# A minibinder against the flagellar chaperone FliS

The starting design is an 86-residue minibinder that rests its first and third helices against a mostly helical surface of FliS, a bacterial flagellar secretion chaperone. All structures and binding effects described here are computed, not measured.

Target sequence: MNAQVYDQYRKTSVETLSPAKLLLMLYDGALNFLSNAKKAIEEKDIPRAHSQIVRAQDIVVELMATLNMDIPLSNQLYALYDYIHRRLVEANIKKDPAIIDEASHFLRELRDAFAQAAREAGRSRIPNNTEAKKLNIMG

Starting design: SGAEEEYARESIERLDGMMNDLVAILDKVRETKDEEEKERYKEELRELHREIMAYADKLIREGINPPEVVIYMVLANRFKSIAEGQ

Folding the sequences together gives this model.
Amino acid sequence: MNAQVYDQYRKTSVETLSPAKLLLMLYDGALNFLSNAKKAIEEKDIPRAHSQIVRAQDIVVELMATLNMDIPLSNQLYALYDYIHRRLVEANIKKDPAIIDEASHFLRELRDAFAQAAREAGRSRIPNNTEAKKLNIMG
Amino acid sequence: SGAEEEYARESIERLDGMMNDLVAILDKVRETKDEEEKERYKEELRELHREIMAYADKLIREGINPPEVVIYMVLANRFKSIAEGQ
């Protein structure tokens, strides 16, 4: 899913998506913007690199802003997201692909962990699926 | 049951508390400019990281909300990675 379509979809469909699916789409969107930013840096297209990093920054801010802070896990996620955001600001100032790689690695590992958690919750035969509800970090 | 839910809640609270301590040590690593003092904080962070992973593994074996516990483990690993890069 390209990032532009993802942004439109998010704005118009958030209320109908499962929290887990929305979260995975945010991670994927940020990762796609960062991939585009690296390519733009490689091609010396600085205006595009800037805009793609800013879009990734916006997604990280959205991740932070929508955290359900009633869940203890969200405090730890906030701390990591805050670190990632600051690194992306620095990456944009420096146009430094190594910092982009660091941020992408962290986001990808989080994305994979939540994807795995969602698969395990979906395999559960628990009638109310309370484990999926406990992983709802979005407010 | 209520007793099982209480044990699970208390277990996650303990894990989260250990994570708060880990982040506090990470902050010290990031703030400290003296290389010897910074390395001492990194060693404290590595020790606590090991304790977190062992406790998390115990909770997973006991079936205490394994998907949530795995996310805590990922976060602990990322915080350790940040500290090692300082």

Binder helix 3 supplies most of the contacts, laying Ile71, Leu75, Arg78, Phe79 and Ile82 along a largely hydrophobic strip that includes target Leu73, Leu80, Phe106 and Phe114. On binder helix 1, Asp16, Met19 and Asn20 gather around target Gln76. Each variant carries one binder mutation, made on the best design so far.

## The start of helix 3

Next to the starting design, the variant with methionine in place of Glu68 is predicted to bind far better. Glutamate touches only target Leu135, whereas methionine also reaches Leu73 and Lys134, so a flexible nonpolar chain probably suits this patch better than a charge. Elsewhere, binder Ile12 meets target Pro72 and binder Asp16 gains hydrogen bonds, while binder Arg78 loses its bond to target His105. Met68 is carried forward.

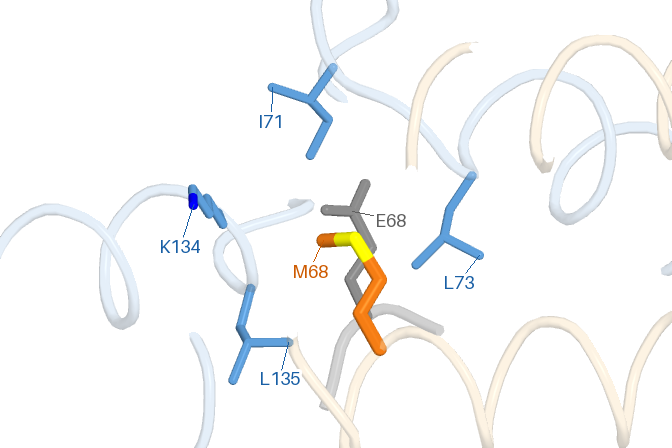
Methionine in place of Glu68 near target Ile71, Leu73, Lys134 and Leu135, with the old side chain gray, the new one orange and the target's residues blue. In every panel, a dashed line is a polar contact in that particular model; the text counts only contacts that most of the models share.

The expectation is that phenylalanine in place of Tyr72 greatly weakens binding. The ring still lies against target Leu73 and adds Pro72, but it has no hydroxyl to hydrogen-bond to the Leu73 backbone. That bond is the likely cost, though binder Met68 also loses contact with target Lys134. Tyr72 stays.

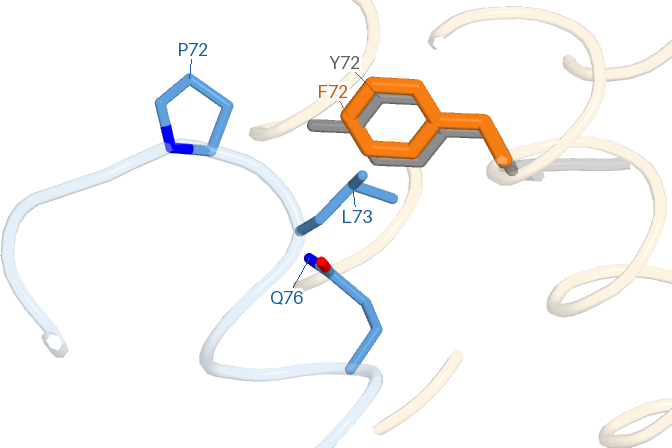
Phenylalanine in place of Tyr72, with target Pro72, Leu73 and Gln76.

With glycine in place of Ile71, the modelled complex is much less stable. Isoleucine nestles among target Leu73, Ala113 and Phe114, and the variant cannot be placed reliably. Glycine presumably leaves that hydrophobic space empty and may also loosen the helix, so Ile71 remains.

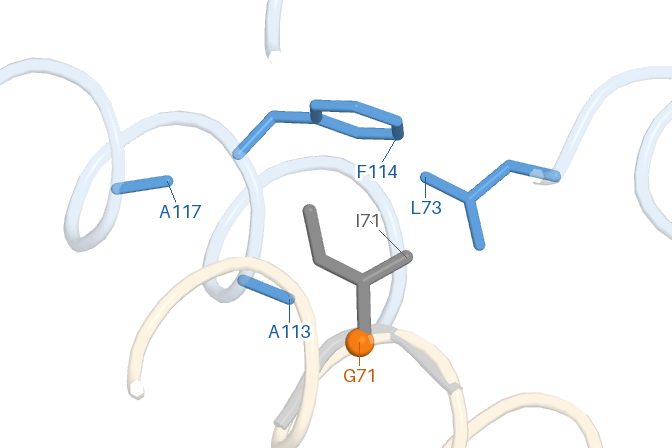
Glycine in place of Ile71, laid onto the earlier pose beside target Leu73, Ala113, Phe114 and Ala117.

In the predictions, arginine in place of Val70 appears to boost binding greatly. Valine has no consistent partner, while the longer, positively charged arginine forms a salt bridge with target Glu120, the probable source of the gain. Binder Val23 also comes to rest on target Ala79. Arg70 joins Met68 in the best design so far.

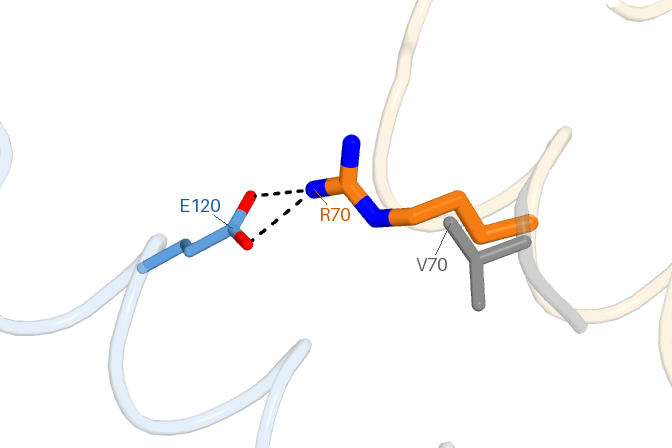
Arginine in place of Val70, with target Glu120.

The variant with alanine in place of Pro67 brings no real predicted gain or loss, and is not kept. Alanine retains proline's contact with target Ala117 but not with Glu120, and binder Asp16 no longer leans on target Pro72. These contacts seem to contribute little.

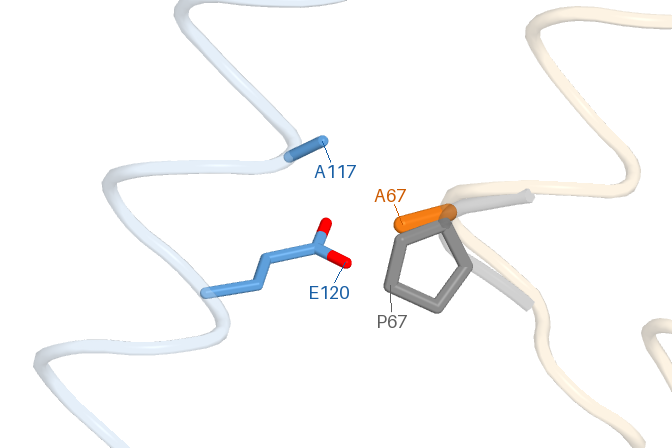
Alanine in place of Pro67, with target Ala117 and Glu120.

For lysine in place of Met73, the computed binding verdict is neutral. Neither side chain makes lasting contact with FliS, which may be why the new charge is tolerated. Met73 stays.

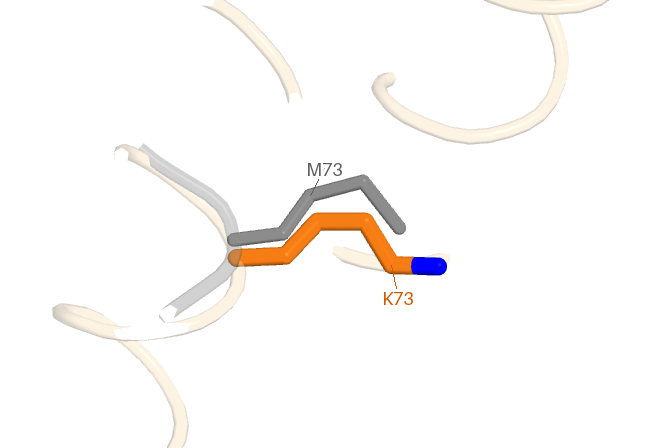
Lysine in place of Met73, with no target residue close enough to draw.

## Around target Glu109 and Gln76

Next to the best design so far, the variant with leucine in place of Arg78 is predicted to bind far worse. Arginine lies against target Leu80, Phe106 and Glu109 and forms a salt bridge with that glutamate. Leucine is shorter and cannot pair with the charge, a plausible cause, although the variant has no dependable pose to inspect.

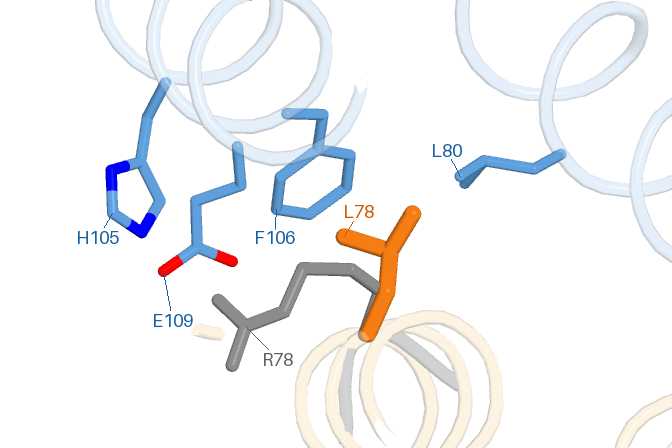
Leucine in place of Arg78, laid onto the earlier pose beside target Leu80, His105, Phe106 and Glu109.

Tyrosine in place of Arg78 is expected to weaken binding sharply. No clear bound arrangement emerges. The result suggests that a hydroxyl on a rigid ring cannot replace a flexible, positively charged partner for target Glu109. Arg78 is retained.

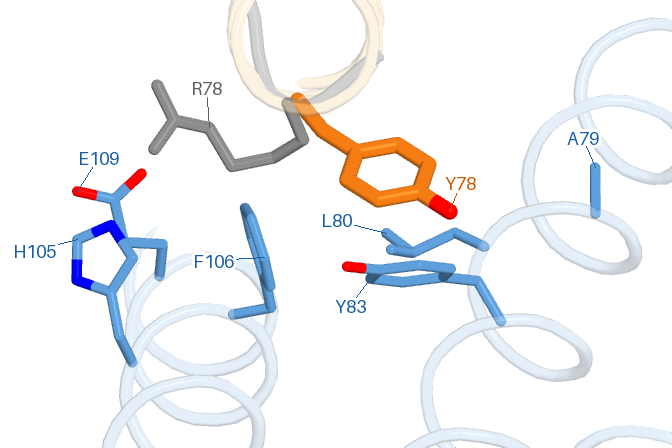
Tyrosine in place of Arg78, with target Leu80, Tyr83, Phe106 and Glu109.

With aspartate in place of Asn20, the modelled complex is about equally stable. The two are similar in size and both hydrogen-bond to target Gln76, which seems to matter more than their charge. The design keeps Asn20.

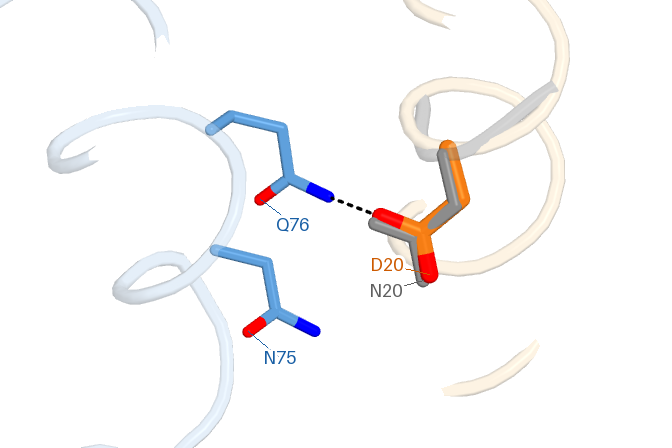
Aspartate in place of Asn20, with target Asn75 and Gln76.

By computation, phenylalanine in place of Arg78 appears to compromise binding severely, and it is set aside. Its placement on FliS is uncertain. Although target Leu80 and Phe106 offer a nonpolar surface, hydrophobic bulk apparently cannot make up for the salt bridge to Glu109.

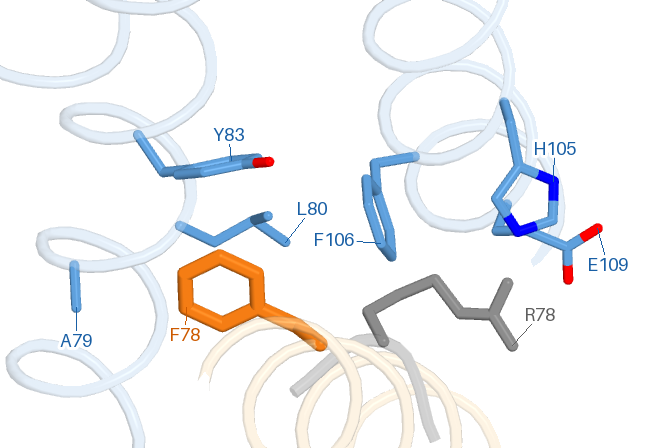
Phenylalanine in place of Arg78, with target Leu80, Tyr83, Phe106 and Glu109.

## The rim and centre of the interface

The variant with asparagine in place of Arg70 is dropped, with far worse predicted binding. The salt bridge to target Glu120 disappears, and the short, neutral side chain only grazes target Ala113. Together with the earlier valine, this points to a need for reach and positive charge here.

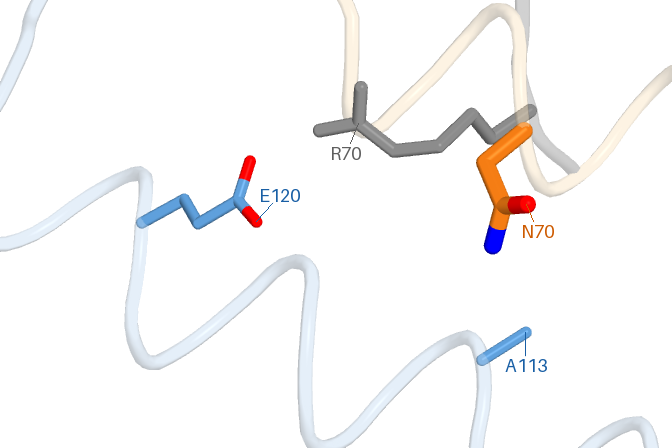
Asparagine in place of Arg70, with target Ala113 and Glu120.

For tyrosine in place of Met19, the computed binding verdict is strongly unfavorable. Methionine rests on target Gln76, but the variant adopts a different pose, with tyrosine against target Arg55 and hydrogen-bonded to Asp58. The ring may not fit the original arrangement, and its new contacts do not seem to compensate. Met19 stays.

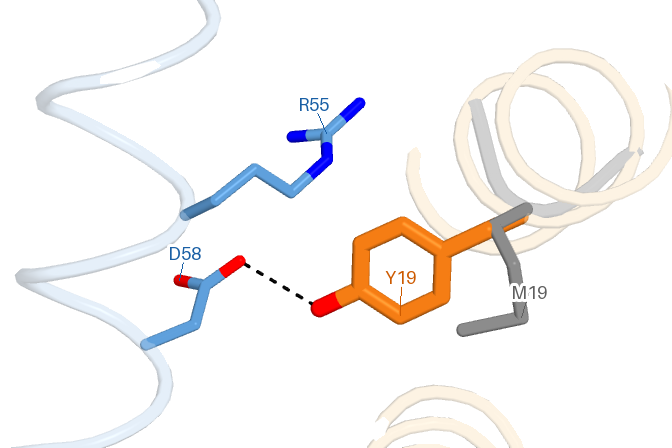
Tyrosine in place of Met19 near target Arg55 and Asp58, with the old binder laid onto the new pose.

Compared with the best design so far, the variant with tryptophan in place of Leu75 is predicted to bind far worse. Leucine sits centrally against target Gln76, Leu77 and Leu80, while the variant yields no trustworthy pose. The double ring is probably too large for this space, and Leu75 is kept.

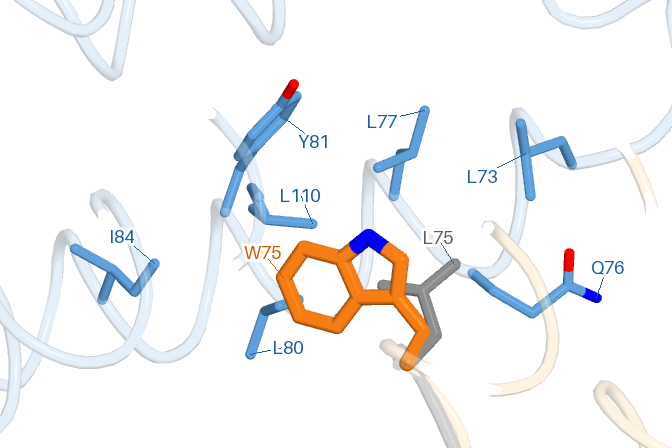
Tryptophan in place of Leu75, laid onto the earlier pose among target residues including Gln76, Leu77, Leu80 and Leu110.

Lysine in place of Asn65 is expected to leave binding essentially unchanged, and is not adopted. This loop asparagine only brushes target Glu131 and Lys134, and lysine finds no steady partner. An acidic residue nearby does not guarantee a salt bridge.

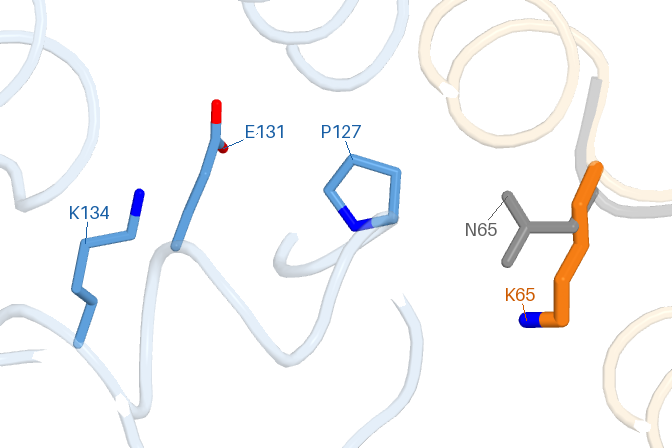
Lysine in place of Asn65, with target Pro127, Glu131 and Lys134.

## The polar contacts of helices 3 and 1

With lysine in place of Arg78, the modelled complex is about as stable as before. Lysine preserves the packing against target Leu80, Phe106 and Glu109, along with the salt bridge. It adds a hydrogen bond to target His105, while binder Val74 loses touch with Glu109. Given the three uncharged replacements, a long, positive side chain looks like the requirement. Arg78 remains.

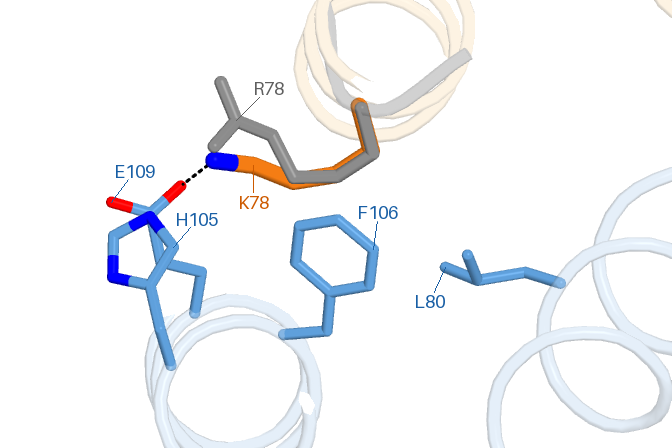
Lysine in place of Arg78, with target Leu80, His105, Phe106 and Glu109.

In the predictions, threonine in place of Asn20 appears to be neutral, and it is not carried forward. Threonine also hydrogen-bonds to target Gln76. Binder Ile12 loses contact with target Pro72, and binder Asp16 its bond to the target Leu73 backbone, at no evident cost.

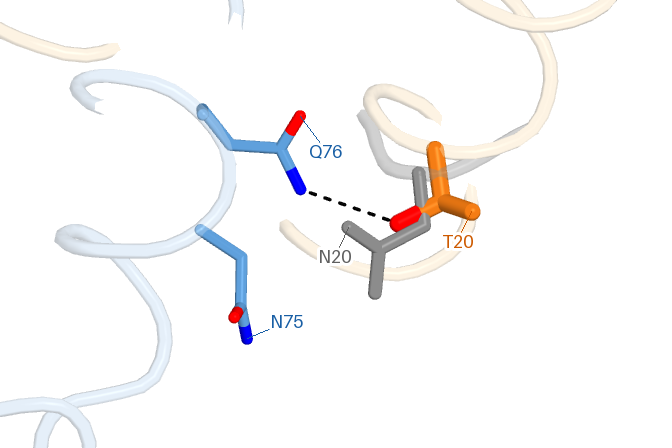
Threonine in place of Asn20, with target Asn75 and Gln76.

The variant with leucine in place of Asn20 is discarded, as its predicted binding is much weaker. Leucine only skims target Asn75 and Gln76, and binder Val23 comes away from target Ala79. Asparagine, aspartate and threonine all hydrogen-bond to Gln76, so losing that bond is the likeliest explanation.

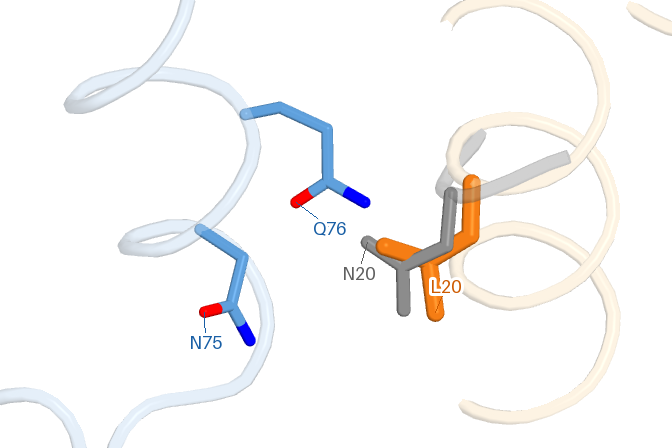
Leucine in place of Asn20, with target Asn75 and Gln76.

## The whole interface

The best design overall has methionine in place of Glu68 and arginine in place of Val70. Its interface is modelled with confidence, and it is predicted to bind far better than the starting design.

Final design: SGAEEEYARESIERLDGMMNDLVAILDKVRETKDEEEKERYKEELRELHREIMAYADKLIREGINPPMVRIYMVLANRFKSIAEGQ

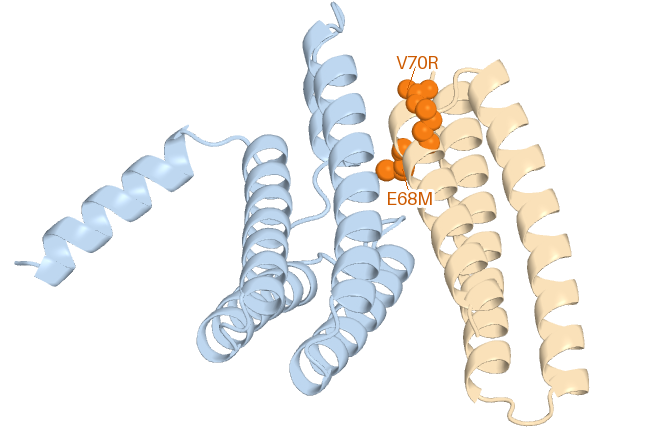
The final complex, with the target pale blue, the binder pale orange and the side chains that differ from the start as orange spheres.

Against FliS, the predictions favor a binder with a well-fitted hydrophobic face on helix 3: flexible Met68 by target Leu73 and Leu135, branched Ile71 by target Phe114, and medium-sized Leu75 by target Leu77 and Leu80. Binder Phe79 and Ile82 extend this face but are untested.

They also favor specific polar partners around that face: arginine at binder position 70 for target Glu120, arginine or lysine at 78 for target Glu109, and tyrosine at 72 for the target Leu73 backbone. On helix 1, Met19 and a small hydrogen-bonding residue at 20 suit target Gln76. Binder positions 65, 67 and 73 each tolerate the one mutation tried.

The predictions argue against uncharged residues at 70 or 78, glycine at 71, bulky rings at 19 or 75, and removing the hydrogen-bonding group at 20 or 72.